Redesigning a nanobody against a RelE/ParE family toxin

The starting design is a nanobody whose CDR3 loop lies across the helices and a strand of its target, a type II toxin-antitoxin system RelE/ParE family toxin from Maribellus. All structures and outcomes here are model predictions, untested by experiment.

Target sequence: MKLYVLKIHPFAESELMDARKWYNFQKENLGDEFIREVEAKLKQIISNPHRFRKIRSDVRVAVLKRFPFSVVFSIAESHVEIYSFFHHSRNPKIWKRRTK

Starting nanobody: EVQLQASGGGLVQAGGSLRLSCAASGRTFSRRVMAWFRQAPGKEREFVTAITPDGSQTSYTDSVKGRFTISRDNAKNTVYLEMNSLKPEDTAVYYCATDRFLPSVIITSESSYGYWGQGTQVTVSS

Predicted structure:
Amino acid sequence: MKLYVLKIHPFAESELMDARKWYNFQKENLGDEFIREVEAKLKQIISNPHRFRKIRSDVRVAVLKRFPFSVVFSIAESHVEIYSFFHHSRNPKIWKRRTK
Amino acid sequence: EVQLQASGGGLVQAGGSLRLSCAASGRTFSRRVMAWFRQAPGKEREFVTAITPDGSQTSYTDSVKGRFTISRDNAKNTVYLEMNSLKPEDTAVYYCATDRFLPSVIITSESSYGYWGQGTQVTVSS
């Protein structure tokens, strides 16, 4: 089984931080629950990134269960690159500029 | 809040070995990814290795695989880097770091790490 390393685009890190803050403001510990679900999805991605649906030629999406977010990523030879933790109500143009 | 103190660096001949230590203070050490990065003169800081909170997964940059081993002792709040078969290109300041807010997933992007030790110099002579 090939184990991929993760790289995360700086704007995706900002999206994650903002979402965590927003959820924690809504309800105590909700942002931490969001982060745990993101981490679980990232583990699934690095163990089998090819099983996730393509939305463009080299861009894939993995949908979270409890939160209206998707992980937008691509597969390189030795790593998985995360472009966005994308809120479903946002315009997809936000992350398309980050892809090649 | 976490404070990280790296130690164990020094001057060593090529082919030699060193063991780096990173002592952490803070009650969340056992719940967080720990990583080592290094910065050679004139170069950007680069990922070397990381280990998950329970030690079940590790990752290594290709240039150190088979030569370096990361381990942790959660009872001592310490992460270790065993460096064997050292080469002159391993010369760098070695930094230990812990995650900003993704504590259980290994990420190789420097920006994902929010707390950093002071670093310890490793110099490998030919």

Residues are numbered sequentially along each chain, without an antibody numbering scheme. The nanobody's Phe101 through Val105 face the target's helices, while its Ile107 through Ser109 follow the target's strand from Val5 to Ile8. The nanobody's Ser112 reaches target Glu13. Each design is made from, and compared with, the best so far, called the working design.

The first design is V105N, replacing a nanobody valine that rests against target Glu39 and Lys43. Predicted affinity is much lower. The model cannot place this variant reliably, so its contacts are unknown. Valine may suit the nonpolar stems of those charged side chains better than a polar amide does.

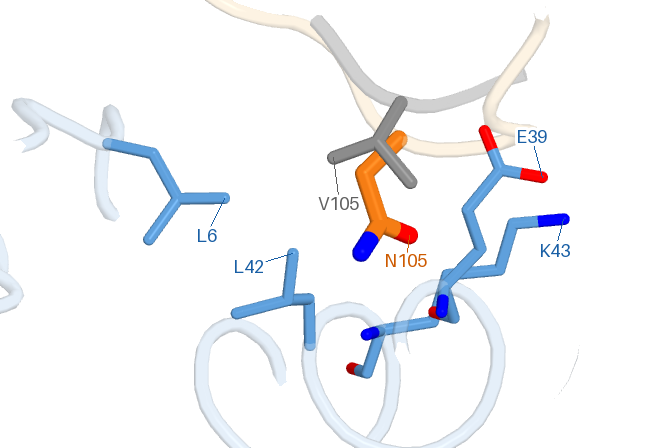
V105N laid onto the earlier pose near target Leu6, Glu39, Leu42 and Lys43, with the old side chain gray, the new one orange and target residues blue. These views use one predicted model apiece and draw its polar contacts as dashes; the description keeps to bonds found in a majority of the models.

L102G removes a side chain that contacts target Leu16, Ile35 and Glu39. The calculation disfavors it. Glycine only grazes Glu39, and the nanobody's Ser104 loses its hydrogen bond to target Lys43. New contacts elsewhere apparently do not make up for uncovering a hydrophobic patch.

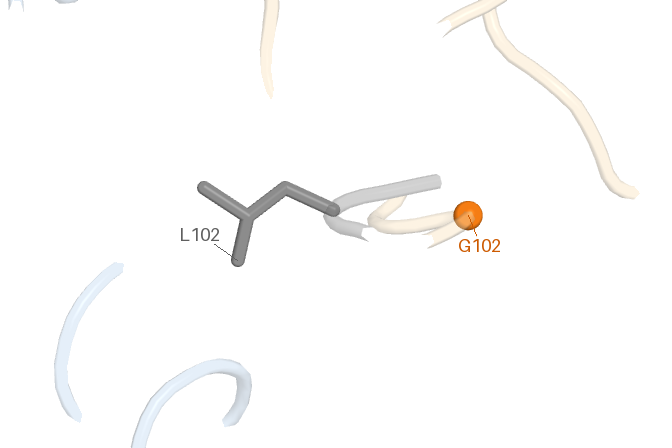
L102G, with the old binder laid onto the new pose and no target residue drawn.

S104Y replaces a serine that hydrogen bonds to target Glu39 and Lys43. This is computed to be unfavorable. Tyrosine keeps the backbone bond to Glu39 and leans against that residue, but the side-chain bonds disappear. Its hydroxyl probably sits too far out to do the serine's job.

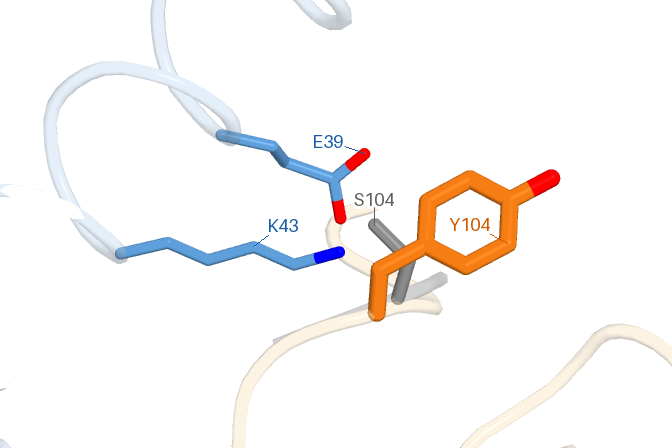
S104Y with target Glu39 and Lys43.

T108V changes a threonine that touches target Val5 and bonds to the backbone of Leu6 through both its own backbone and its hydroxyl. Predicted affinity is higher, and this becomes the working design. Valine keeps the backbone pairing and contacts Lys7 as well as Val5. Its similar shape suits a strand, and the extra nonpolar contact may outweigh the lost hydroxyl bond. Nearby, the nanobody's Leu102 gains target Leu42, while its Phe101 loses Leu16.

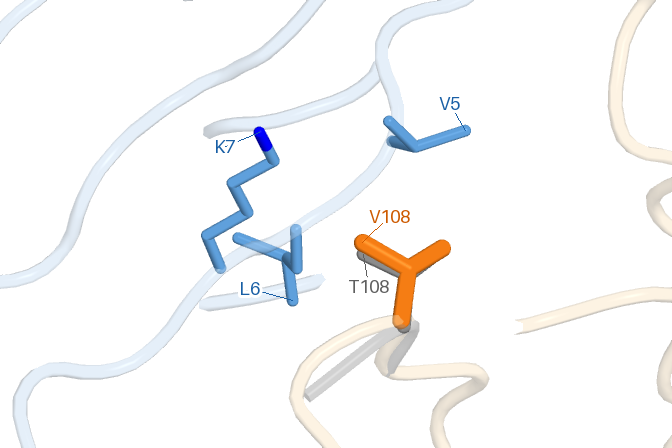
T108V with target Val5, Leu6 and Lys7.

F101Y adds a hydroxyl to a ring that now rests on target Met17. Predicted affinity is about the same, so phenylalanine stays. Tyrosine hydrogen bonds to Glu13 and contacts Glu13, Leu16 and Met17. The new bond may only repay the cost of taking those polar groups out of water.

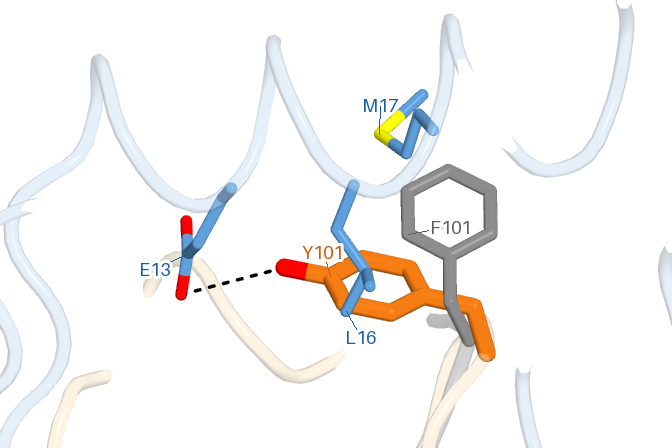
F101Y with target Glu13, Leu16 and Met17.

I107M+S112R replaces both an isoleucine lying against target Leu6 and Ile8 and a serine bonded to target Glu13. The pair is strongly disfavored by the calculation. No dependable binding pose emerges, and this design alone cannot show which replacement is responsible.

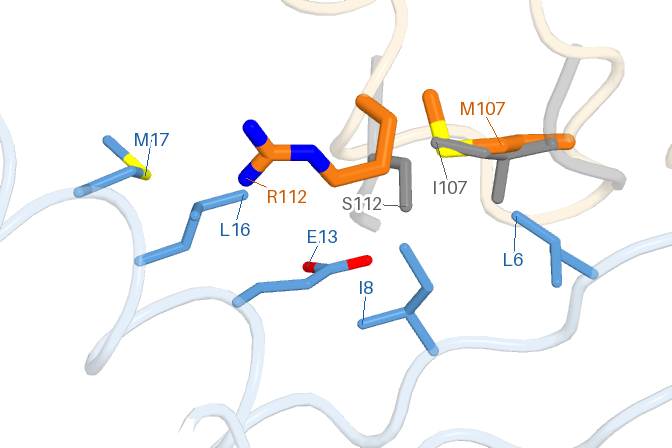
I107M+S112R with target Leu6, Ile8, Glu13, Leu16 and Met17.

I106F puts an aromatic ring where isoleucine only brushes target Leu6. It is computed to be highly unfavorable. The pose is too uncertain to explain why, but a residue with little target contact may still shape the loop around it.

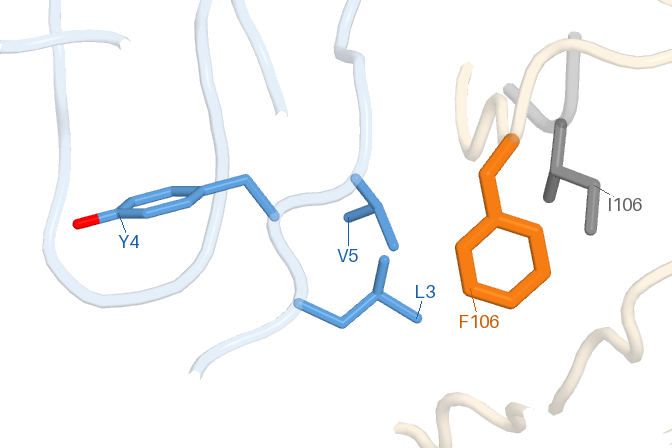
I106F with target Leu3, Tyr4 and Val5.

In L102D+I107V, the outgoing leucine contacts target Leu16, Glu39 and Leu42, and the isoleucine contacts Leu6 and Ile8. Predicted affinity is far lower. Val107 keeps the isoleucine's partners, whereas Asp102 hardly reaches Glu39, and the nanobody's Ser104 loses its backbone bond to that residue. A carboxylate beside a glutamate and a hydrophobic patch is a plausible cause, although the replacements are not separated here.

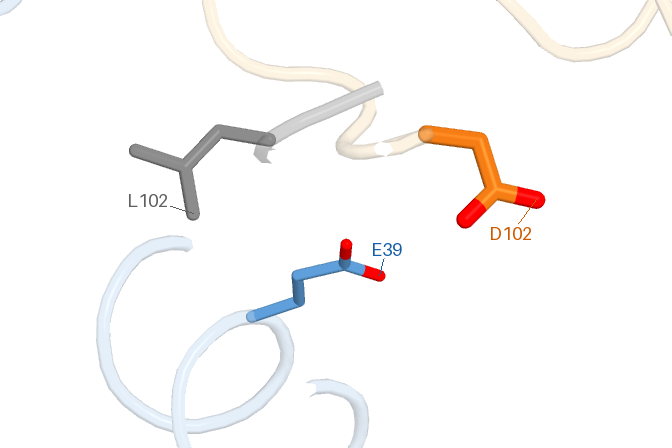
L102D near target Glu39, with the old binder laid onto the new pose.

I106Y returns to the isoleucine at the edge of target Leu6. The calculation heavily disfavors it, and again the pose is unreliable. Phenylalanine fares similarly, which suggests that the shared bulky ring matters more than the hydroxyl.

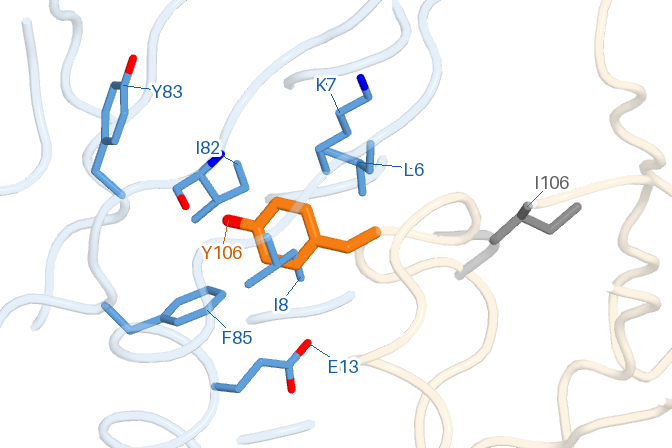
I106Y laid onto the earlier pose, near target Leu6, Lys7, Ile8, Glu13, Ile82, Tyr83 and Phe85.

L102V shortens the leucine that spans target Leu16, Glu39 and Leu42. The result is a lower predicted affinity. Valine retains just a glancing contact with Glu39. Glycine, aspartate and valine all miss the hydrophobic patch, so this site seems to need reach as well as nonpolar character.

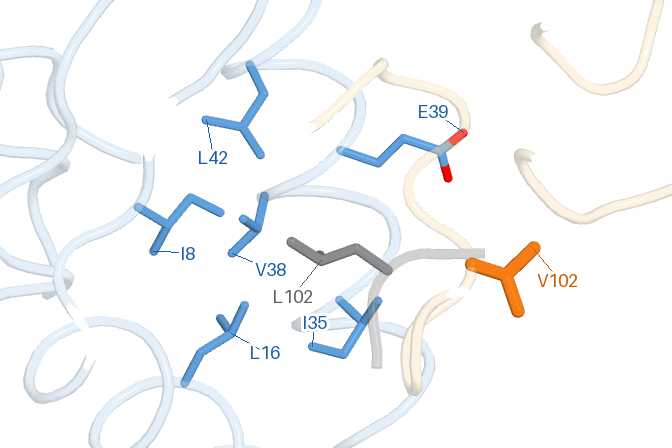
L102V with target Ile8, Leu16, Ile35, Val38, Glu39 and Leu42.

I107F enlarges the side chain against target Leu6 and Ile8. It is computed to be unfavorable. The ring keeps both partners and adds Lys7 and Leu42, while the nanobody's Leu102 loses Leu42. The ring may be displacing a neighbor instead of filling empty space.

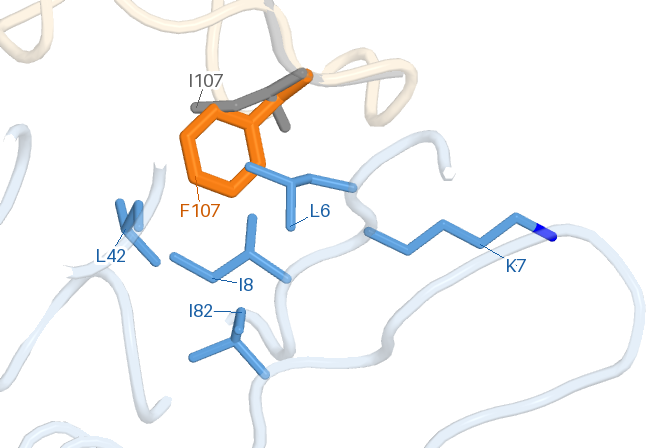
I107F with target Leu6, Lys7, Ile8, Leu42 and Ile82.

S109F replaces a serine that hydrogen bonds to the backbone of target Ile8. Predicted affinity is sharply lower. Phenylalanine lies against Lys7 but cannot supply the bond, which probably helps secure this end of the loop to the target's strand.

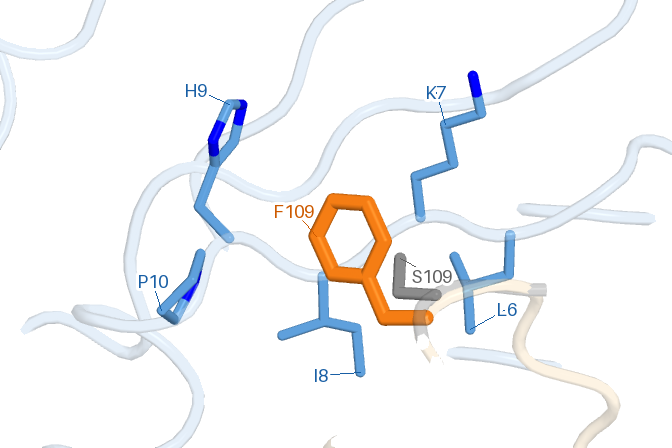
S109F with target Leu6, Lys7, Ile8, His9 and Pro10.

P103F+I107V changes a proline touching target Glu39 and the isoleucine against Leu6 and Ile8. The calculation favors the pair, which joins T108V in the working design. Phe103 contacts Leu16, Ile35, Glu39 and Leu42, while Leu102 gives up its target contacts and Val107 keeps the isoleucine's partners. The nanobody's Gln57 also bonds to the backbone of target Leu3, and its Arg100 meets Met17. The ring appears to take over the hydrophobic patch, perhaps with the smaller valine making room, but neither replacement can be credited alone.

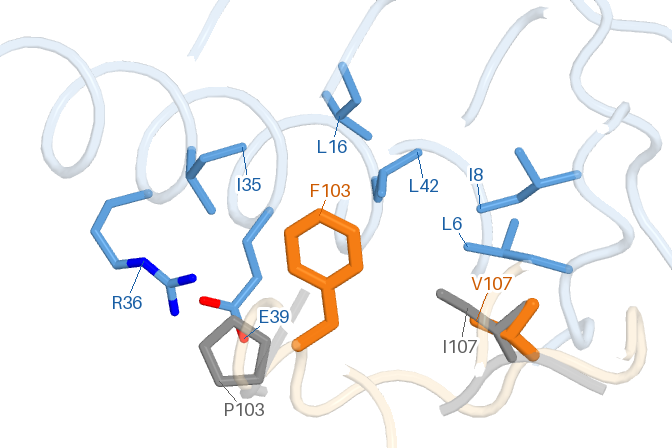
P103F+I107V with target Leu6, Ile8, Leu16, Ile35, Arg36, Glu39 and Leu42.

S59T adds a methyl group to a CDR2 serine that skims target Val5. The change is computed to be roughly neutral and is not kept. Threonine makes fuller contact with Val5, apparently too small a gain to matter.

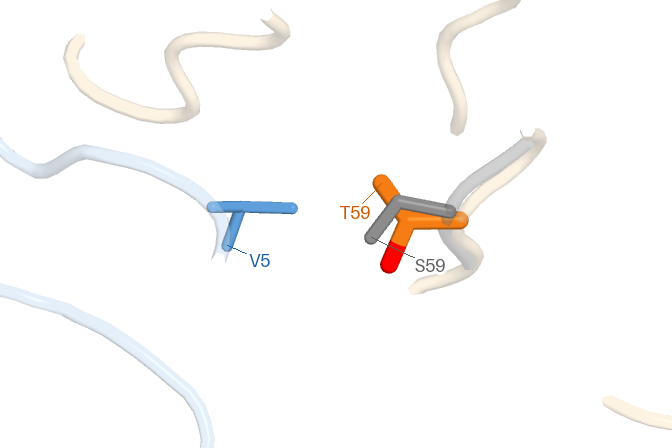
S59T with target Val5.

D99L replaces a CDR3 aspartate that has no consistent target contact. It is computed to be favorable and enters the working design. Leucine makes no consistent contact either, but the neighboring Arg100 now forms a salt bridge with target Glu13. The nanobody's Phe103 gains Val38, while its Phe101 loses a backbone bond to target Arg36. The effect is probably indirect: removing a negative charge may free the arginine or reshape the loop.

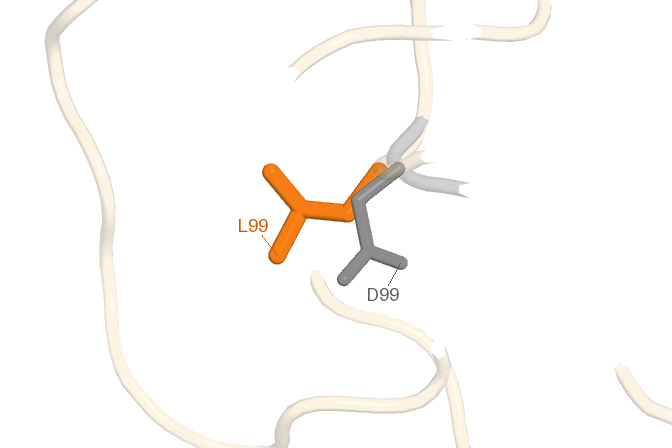
D99L, with no target residue close enough to be drawn.

S112R, this time alone, replaces the serine bonded to target Glu13. Predicted affinity is much lower, and the working design stands. Arginine forms a salt bridge with Glu13 and touches Ile8, but the nanobody's Phe103, Ser109 and Ser111 lose contact with target Val38, Lys7 and Pro10, respectively. The long side chain may push the loop out of place, which could also account for the result with I107M+S112R.

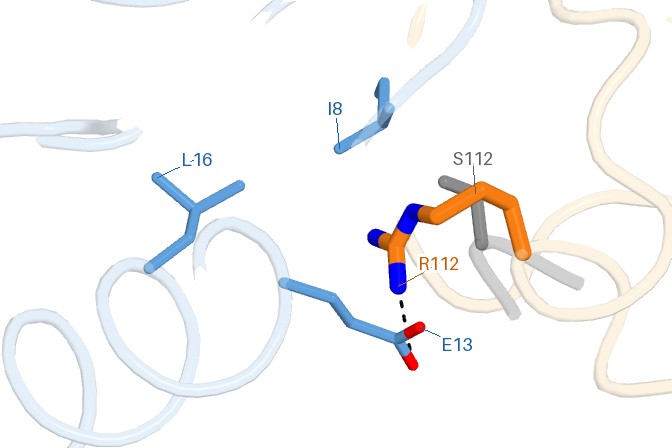
S112R with target Ile8, Glu13 and Leu16.

The best design overall carries D99L+P103F+I107V+T108V. Its predicted affinity is far higher than that of the starting design, and its interface is modelled with confidence.

Final nanobody: EVQLQASGGGLVQAGGSLRLSCAASGRTFSRRVMAWFRQAPGKEREFVTAITPDGSQTSYTDSVKGRFTISRDNAKNTVYLEMNSLKPEDTAVYYCATLRFLFSVIVVSESSYGYWGQGTQVTVSS

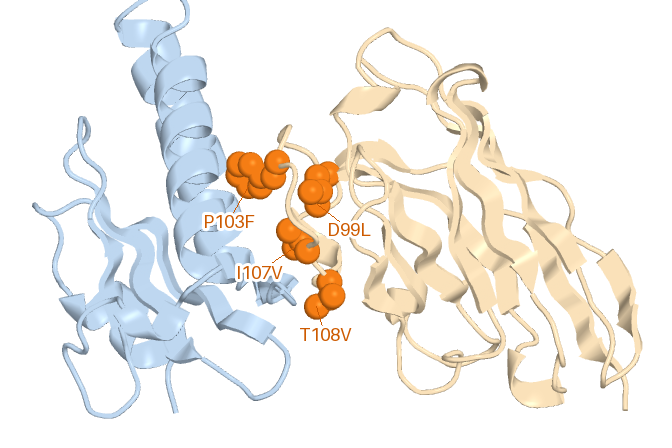
The final complex, with the target pale blue, the nanobody pale orange and side chains that differ from the start as orange spheres.

Against this target, the predictions favor hydrophobic coverage of the helices. In the final nanobody, Phe103 covers target Leu16, Val38, Glu39 and Leu42, while Phe101 contacts Leu16, Met17, Arg20 and Ile35, and Val105 meets Leu6, Lys43 and Ile46. Along the target's strand, they favor compact, branched nonpolar side chains at nanobody positions 106 to 108, with Ile106 and Val108 pairing backbone to backbone with target Leu6.

The favored polar contacts come from the nanobody's serines: Ser104 to target Glu39 and Lys43, Ser109 to the backbone of Ile8, and Ser112 to Glu13. Arg100 also engages Glu13 once leucine replaces Asp99, and Gln57 holds the backbone of target Leu3. The calculation argues against bulky replacements for those serines, aromatic rings at 106 or 107, asparagine at 105, and shortening Leu102 while it covers the hydrophobic patch. A new contact, even a salt bridge, seems to help only when the rest of the loop still fits.